The starting design was an antibody Fv that sat against a mostly helical surface of a bacterial HEPN domain-containing protein. All structures and binding effects described here were predicted by a model, and none is an experimental finding.

Target sequence: MNKNDLESLSAIRFNEAKCLLDNGFYHGAYYLCGYSVECALKACIAKTFQQHEFPNKKIVMDSYTHDLSQLLKIANLHQTLQNDLRSDSSLEINWTVVKDWSEQFRYENNISQAMAEQLRDAVGDQNSGVLKWVKAHW

Starting design: VH: EVQLVQSGAEVKKPGSSVKVSCKASGGTSKKYLISWVRQAPGQGLEWMGAILMSSGAANYAQKFQGRVTITADESTSTAYMELSSLRSEDTAVYYCARSNIGSYYLDYWGQGTLVTVSS VL: NFMLTQPHSVSESPGKTVTISCTRSSGDIKSNTVQWYQQRPGSAPTTVIYENNKRPSGVPDRFSGSIDSSSNSASLTISGLKTEDEADYYCQSYQSGPYYLIFGGGTKLTVL

Backbone model:
Amino acid sequence: MNKNDLESLSAIRFNEAKCLLDNGFYHGAYYLCGYSVECALKACIAKTFQQHEFPNKKIVMDSYTHDLSQLLKIANLHQTLQNDLRSDSSLEINWTVVKDWSEQFRYENNISQAMAEQLRDAVGDQNSGVLKWVKAHW
Amino acid sequence: EVQLVQSGAEVKKPGSSVKVSCKASGGTSKKYLISWVRQAPGQGLEWMGAILMSSGAANYAQKFQGRVTITADESTSTAYMELSSLRSEDTAVYYCARSNIGSYYLDYWGQGTLVTVSS
Amino acid sequence: NFMLTQPHSVSESPGKTVTISCTRSSGDIKSNTVQWYQQRPGSAPTTVIYENNKRPSGVPDRFSGSIDSSSNSASLTISGLKTEDEADYYCQSYQSGPYYLIFGGGTKLTVL
Repeated sequence: MNKNDLESLSAIRFNEAKCLLDNGFYHGAYYLCGYSVECALKACIAKTFQQHEFPNKKIVMDSYTHDLSQLLKIANLHQTLQNDLRSDSSLEINWTVVKDWSEQFRYENNISQAMAEQLRDAVGDQNSGVLKWVKAHW
Repeated sequence: EVQLVQSGAEVKKPGSSVKVSCKASGGTSKKYLISWVRQAPGQGLEWMGAILMSSGAANYAQKFQGRVTITADESTSTAYMELSSLRSEDTAVYYCARSNIGSYYLDYWGQGTLVTVSS
Repeated sequence: NFMLTQPHSVSESPGKTVTISCTRSSGDIKSNTVQWYQQRPGSAPTTVIYENNKRPSGVPDRFSGSIDSSSNSASLTISGLKTEDEADYYCQSYQSGPYYLIFGGGTKLTVL
């Protein structure tokens, strides 16, 4: 799956999440919403492979994770995000919501409407959404 | 069990500022926000803003933007609300209240702090 | 941001049922959950309904919450009214991203 496929999949998953949320399927909405960010971060990682003359095997192996914080580090975006969080409190709250998705969803079966809505907006907000931020770097 | 304990009542002159504290105790493993909600005599509840305790990130109601500053000391589990350029209309009971991240309901409330602004 | 409108006051006799409305000015009432708080004079508010229709532990089942998309409103229903239910009641909803809470104007419930 290449960078363009990952970009497209990110958009597809986010739009599907919104549809599920509108229809009261909160667990599915929550899952797909976080997965849209995972795809977007993997697109950023795929960009670095296109820039390398010889792909690093460790980077390829480490990219097989669902930990959004780890994917951010592999994409070399950790420090950039930390700098931007200091100047945008809404982005910082939104990132906290999104970061917890990868740690909680695999073990949480009781997703409330509010949890799904908060993640949808933390991901998709047009001003301080995490997906907007990631897209500025893919 | 979570408890929120606020600082005591204050009497202030117009033009000054007030800083109210809210200490959370009882422990929780979840990340949470502290909201500040005020209530003028005979009036309804008015949301002023909230802070994510773990990061210190705060959001404010538009009406209070520029006059209110909400801060946190995570090490003491204490949030602070400072309201500047006080006017008589700021006479109110100021509540802190808690919500877990991922939630939008205020599950625990402080006892309230009366701030009186008079000459 | 949207507004939540409540009647200023409602009254009803002990043992009867009262419904307090909370009408959302814009956007769909279903888009964000509604909470209800009870406040007795001189006291901090306490939650009686959260996430539209859920009761915290210790809240009697005679308190119930509902959502009506056709009127774009939420309702708090109190059956078997008791004199101790005399209080102010506030609905609350939110906008997310950024975190922003919105309260209704409050309703004074008198139990005659």

Numbering is sequential along each chain. Binder residues are marked heavy or light, and all others belong to the target.

Heavy L52, S55, A57 and I101 lay along the target's helical stretch from S89 to V97, with heavy K31 forming a salt bridge to D100. Heavy G102 and Y104 reached a second stretch around M115 and Q118, while the light chain hydrogen-bonded to Q113, E117 and D121.

## Heavy Y104H

Heavy Y104H gave a large predicted loss. The CDR-H3 tyrosine had both rested against Q118 and hydrogen-bonded to it, and the histidine variant could not be placed reliably. The shorter ring may have been unable to do both jobs.

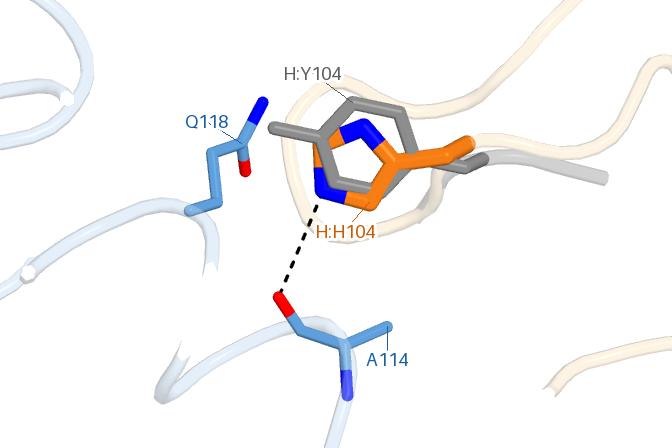
Heavy Y104H near A114 and Q118, with the old side chain gray, the new one orange and target residues blue. Here and below, any dashes link polar atoms that lie close in one sampled model; a bond that most other predictions lack is treated as absent in the text.

## Light S31D

Light S31D left predicted binding about the same. The CDR-L1 serine had only grazed Q113 and E117, whereas the aspartate made a backbone hydrogen bond to R120 but lay near the like-charged D22. Other light-chain contacts appeared, and light S96 lost its bond to D121. These effects may have cancelled, and the starting design remained the current lead.

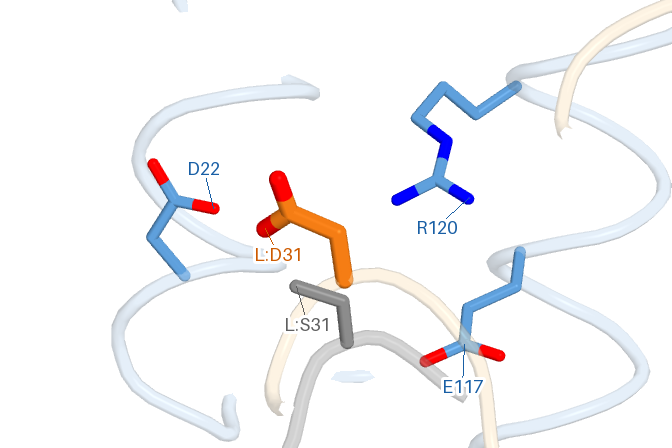
Light S31D with target D22, E117 and R120.

## Heavy N59Y

With heavy N59Y, the design was less likely to bind, by the model. The CDR-H2 asparagine had hydrogen-bonded to S90. Tyrosine instead lay against S89 and I93 and bonded to E92, in a different binding pose. The larger ring may have fitted only by shifting the antibody unfavorably.

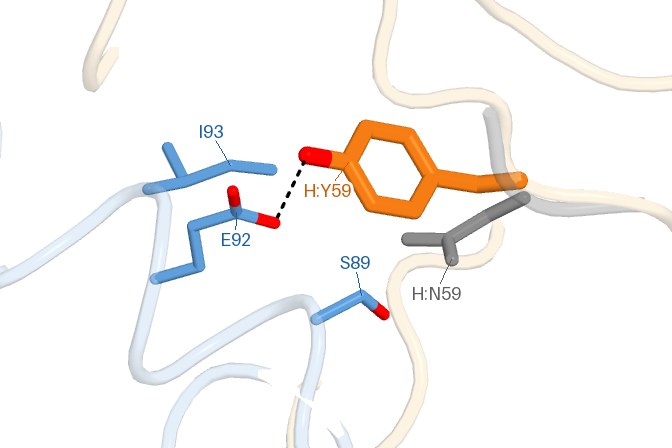
Heavy N59Y with target S89, E92 and I93, the old binder laid onto the new pose.

## Heavy L52G

Heavy L52G was strongly disfavored by the calculation. This CDR-H2 leucine had covered I93 and T96, and without it no dependable pose emerged. Glycine offers no side chain for such nonpolar packing and may also have loosened the loop.

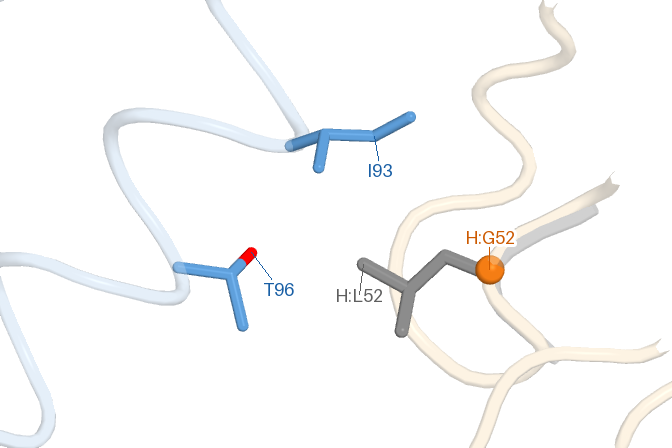
Heavy L52G, laid onto the earlier design's pose, with target I93 and T96.

## Heavy I101Q

The modelled interaction became much weaker with heavy I101Q. The CDR-H3 isoleucine had sat against T96 and V97, while the variant's placement was uncertain. A polar amide was probably a poor match for their methyl groups.

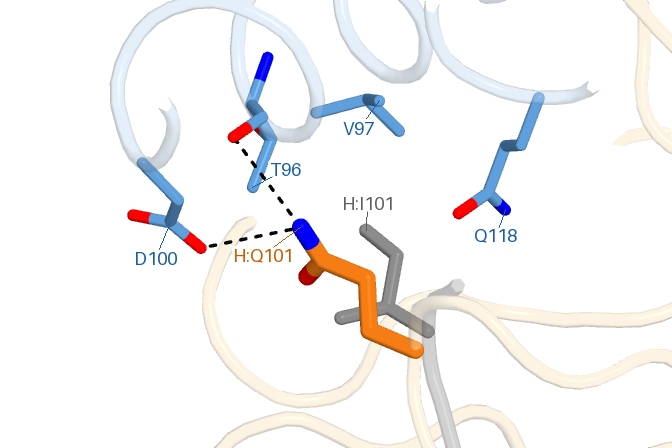
Heavy I101Q with target T96, V97, D100 and Q118.

## Heavy I101L

Heavy I101L produced a predicted gain. Leucine touched T96 and V97 just as isoleucine had, so the contacts did not explain the difference. Moving the branch away from the backbone may have eased the fit while keeping the nonpolar character that glutamine lacked. This variant became the current lead.

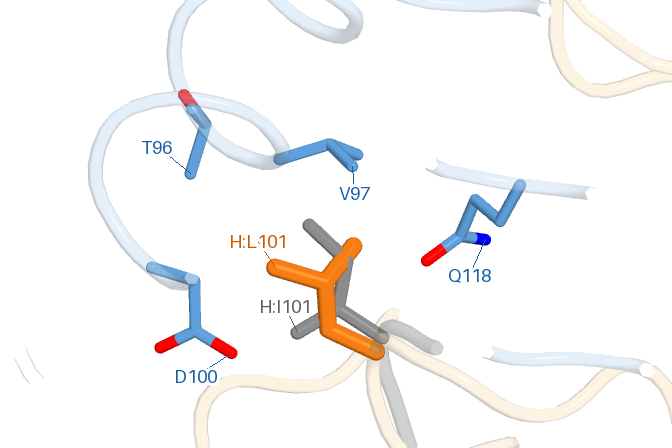
Heavy I101L with target T96, V97, D100 and Q118.

## Heavy G102W and Y104S

Together, heavy G102W and Y104S caused a large predicted loss. Tryptophan exchanged the glycine's backbone hydrogen bond to Q118 for packing against D100 and M115. Serine scarcely reached Q118, giving up the tyrosine's bond to it and its packing on A114 and Q118. New hydrogen bonds elsewhere apparently did not make up for the looser hold on Q118, although neither substitution could be blamed alone.

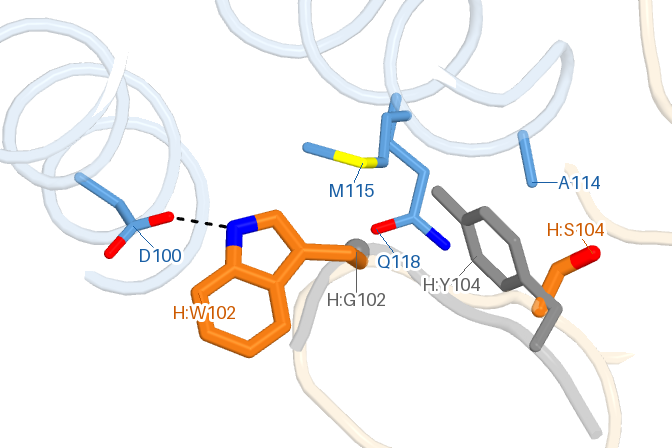
Heavy G102W and Y104S with target D100, A114, M115 and Q118.

## Heavy A58L and light E51N

Pairing heavy A58L with light E51N made binding far less likely, by the model. Heavy A58 had formed a backbone hydrogen bond to S89, and light E51, in CDR-L2, had lightly brushed S112 and A114. The variant had no reliable pose, and the effects of added bulk and lost charge could not be separated.

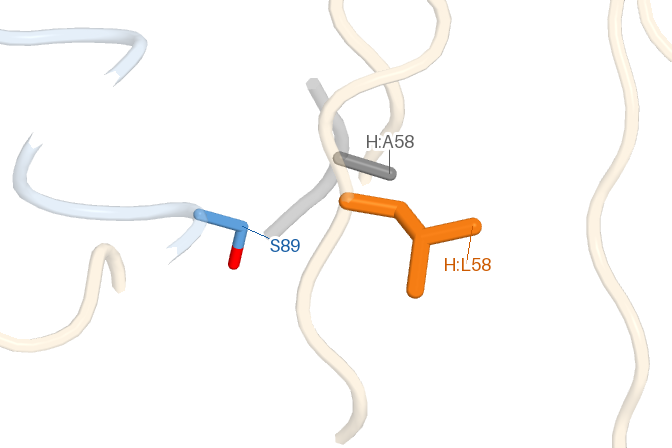
Heavy A58L beside target S89.

## Light S96H

Light S96H made little difference to the calculation. The CDR-L3 histidine stayed against D121 but hydrogen-bonded to N94, where serine had bonded to D121. This looked like an even exchange, and it was not carried forward.

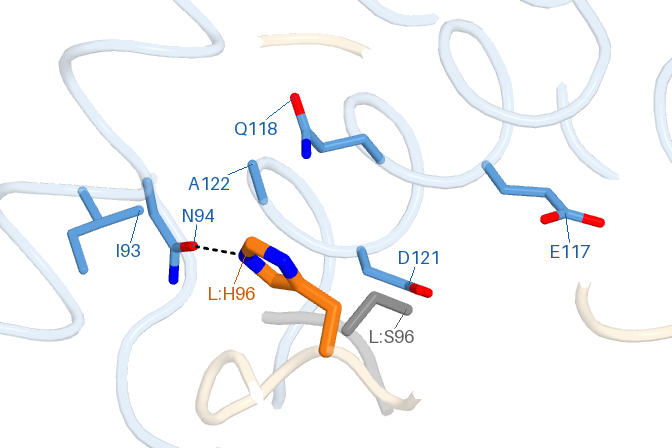
Light S96H among target I93, N94, E117, Q118, D121 and A122.

## Light E51R

A large predicted loss followed light E51R. The glutamate's marginal contact with S112 and A114 did little to explain why the variant could not be positioned with confidence. Either the reversed charge or arginine's greater length may have been poorly tolerated.

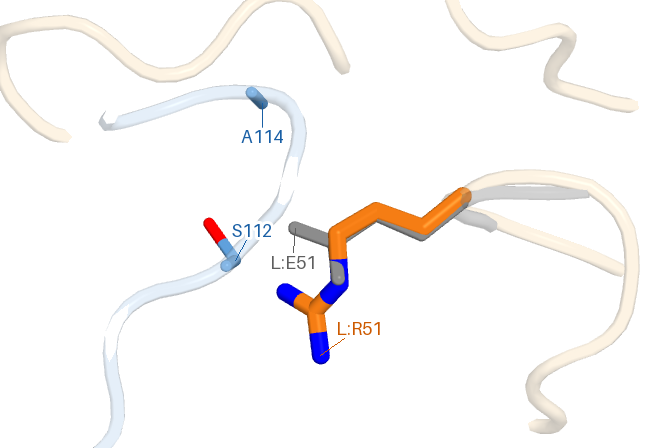
Light E51R, laid onto the earlier design's pose, with target S112 and A114.

## Light K30M and S31D

Light K30M combined with light S31D made the modelled interaction much weaker. Methionine lost the lysine's backbone hydrogen bond to Q113 and only skimmed Q113 and E117. The aspartate again made a backbone bond to R120 and approached D22. Because light S31D alone had been neutral in the starting design, the methionine or the combination was the likelier cause. Together they made CDR-L1 more negative near acidic target residues.

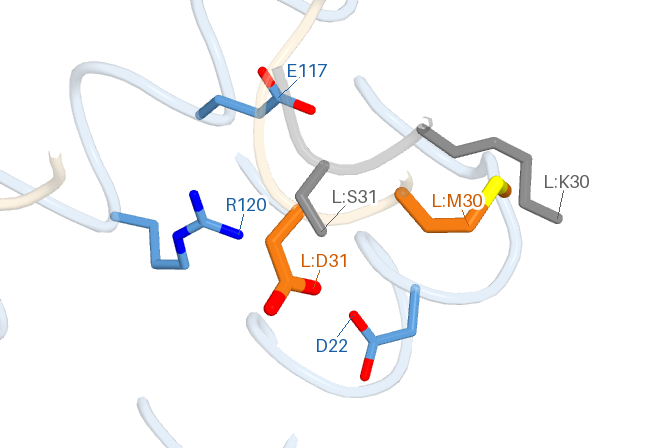
Light K30M and S31D with target D22, E117 and R120.

## Light E51K and G97S

The calculation strongly disfavored light E51K with light G97S. Both original residues had made only glancing contacts, the CDR-L3 glycine with N94, D121 and D125, and the variant yielded no trustworthy pose. The result echoed light E51R in suggesting that a long, positive side chain was unsuitable there, but the serine may also have contributed.

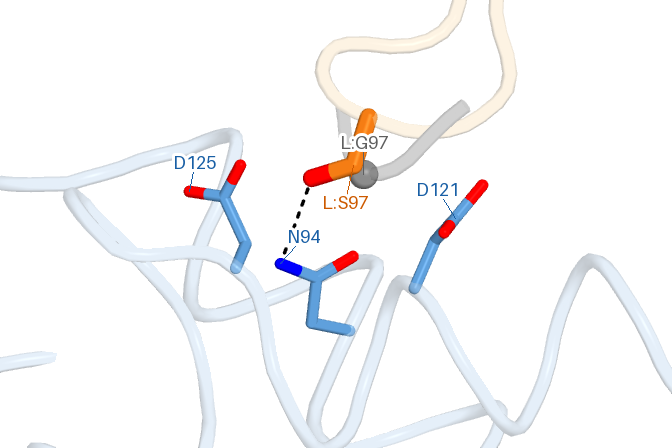
Light G97S with target N94, D121 and D125.

## Light K30H

Predicted binding was essentially unchanged by light K30H. Histidine preserved the backbone hydrogen bond to Q113, suggesting that lysine itself was not required. The current lead was kept.

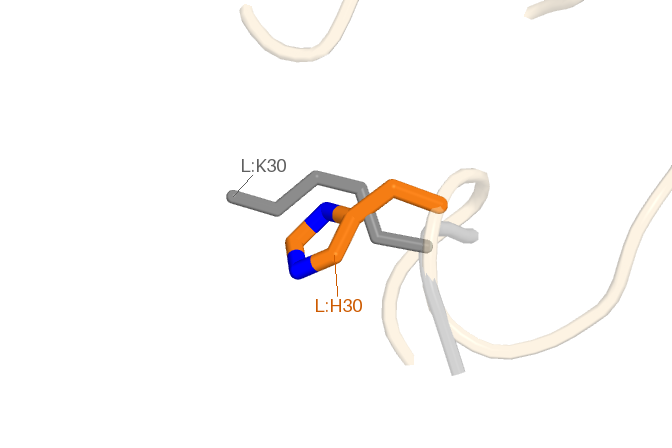
Light K30H, with no target residue close enough to be drawn.

## Heavy N100L

Heavy N100L strengthened the modelled interaction. Neither residue at this CDR-H3 position made steady contact with the target, but the interface around it changed. Backbone hydrogen bonds appeared from heavy S103 to Q118, light S31 to R120 and light T33 to E117. Meanwhile, heavy K31 and L101 lost their packing on T96, and light K30 lost its bond to Q113. The leucine may have acted indirectly through loop shape. It joined heavy I101L in the current lead.

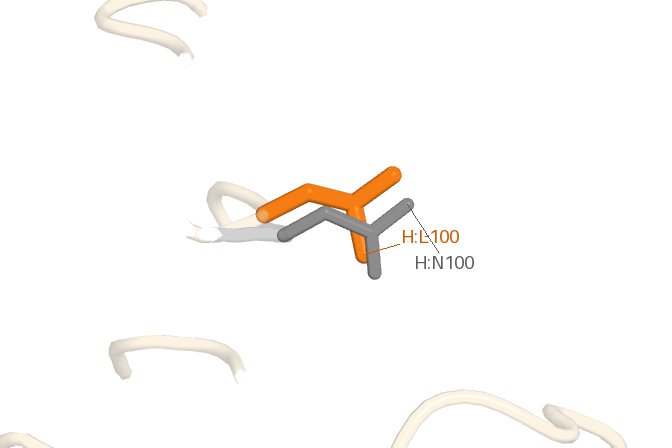
Heavy N100L, with no target residue near enough to show.

## Heavy A57V

Heavy A57V brought a large predicted loss. The CDR-H2 alanine had nestled against S89, E92 and I93, and the model could not settle on a pose with valine. The site probably had room for a methyl group but not a branched side chain.

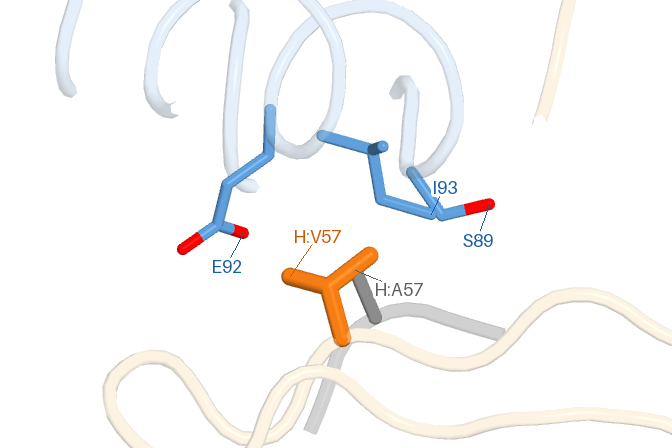
Heavy A57V with target S89, E92 and I93.

## Heavy K31N and L33F

Heavy K31N and L33F, both in CDR-H1, were together favored by the calculation. Asparagine gave up the lysine's salt bridges to D100 and E103 and made only faint contact with T96 and D100. Phenylalanine reached I93, where leucine had made no steady contact, while heavy L52 lost its own contact with I93. The aromatic packing may have outweighed the lost salt bridges, but neither substitution was tested alone. Both were carried forward.

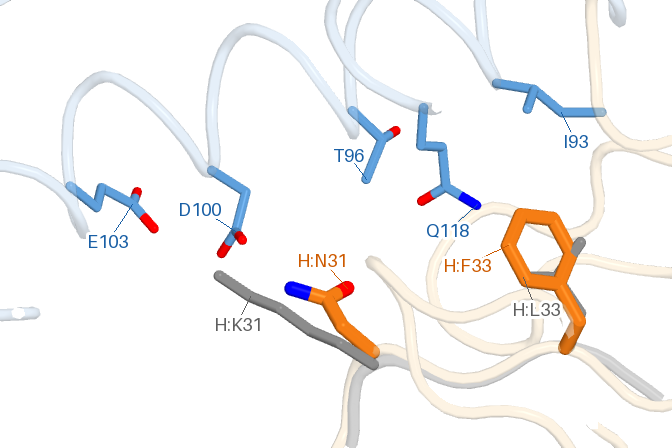
Heavy K31N and L33F with target I93, T96, D100, E103 and Q118.

## The final design and what the target favors

The best design carried heavy K31N, L33F, N100L and I101L and was far more likely to bind than the start, by the model.

Final design: VH: EVQLVQSGAEVKKPGSSVKVSCKASGGTSKNYFISWVRQAPGQGLEWMGAILMSSGAANYAQKFQGRVTITADESTSTAYMELSSLRSEDTAVYYCARSLLGSYYLDYWGQGTLVTVSS VL: NFMLTQPHSVSESPGKTVTISCTRSSGDIKSNTVQWYQQRPGSAPTTVIYENNKRPSGVPDRFSGSIDSSSNSASLTISGLKTEDEADYYCQSYQSGPYYLIFGGGTKLTVL

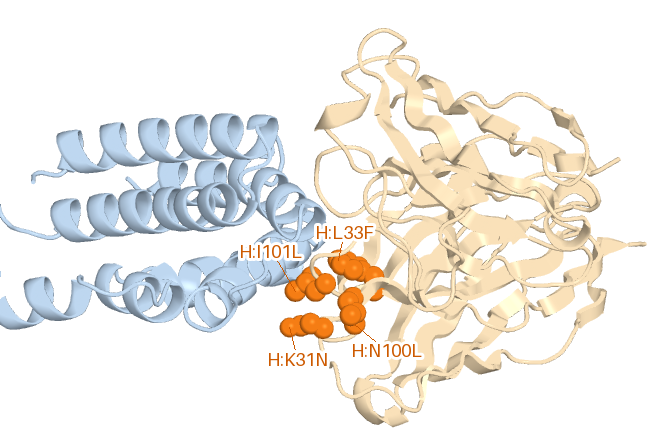
The final complex, with the target pale blue, the binder pale orange and side chains that differ from the start as orange spheres.

The predictions favored closely fitted, mostly nonpolar side chains along the target's S89 to D100 stretch. In the final design, heavy F33 covered I93, heavy L52 met T96, and the small heavy A57 fitted against S89, E92 and I93. At heavy position 101, which ended up against D100, leucine was preferred to isoleucine, and glutamine fared much worse. Leucine was also favored at heavy position 100, without steady target contact.

Along Q113 to D121, the favored design relied largely on hydrogen bonds. Heavy G102 made backbone bonds to M115 and Q118, heavy S103 added one to Q118, and the ring of heavy Y104 lay against that same glutamine. Light E51 bonded to the backbone of Q113, and light Y94 to E117 and R120, supported by backbone bonds involving light S31, T33 and G97.

The predictions argued against removing the heavy L52 side chain, enlarging heavy A57 or N59, replacing heavy Y104, or placing a positive charge at light position 51. Histidine at light position 30 or 96 and aspartate at light position 31 were each tolerated alone, without a predicted gain.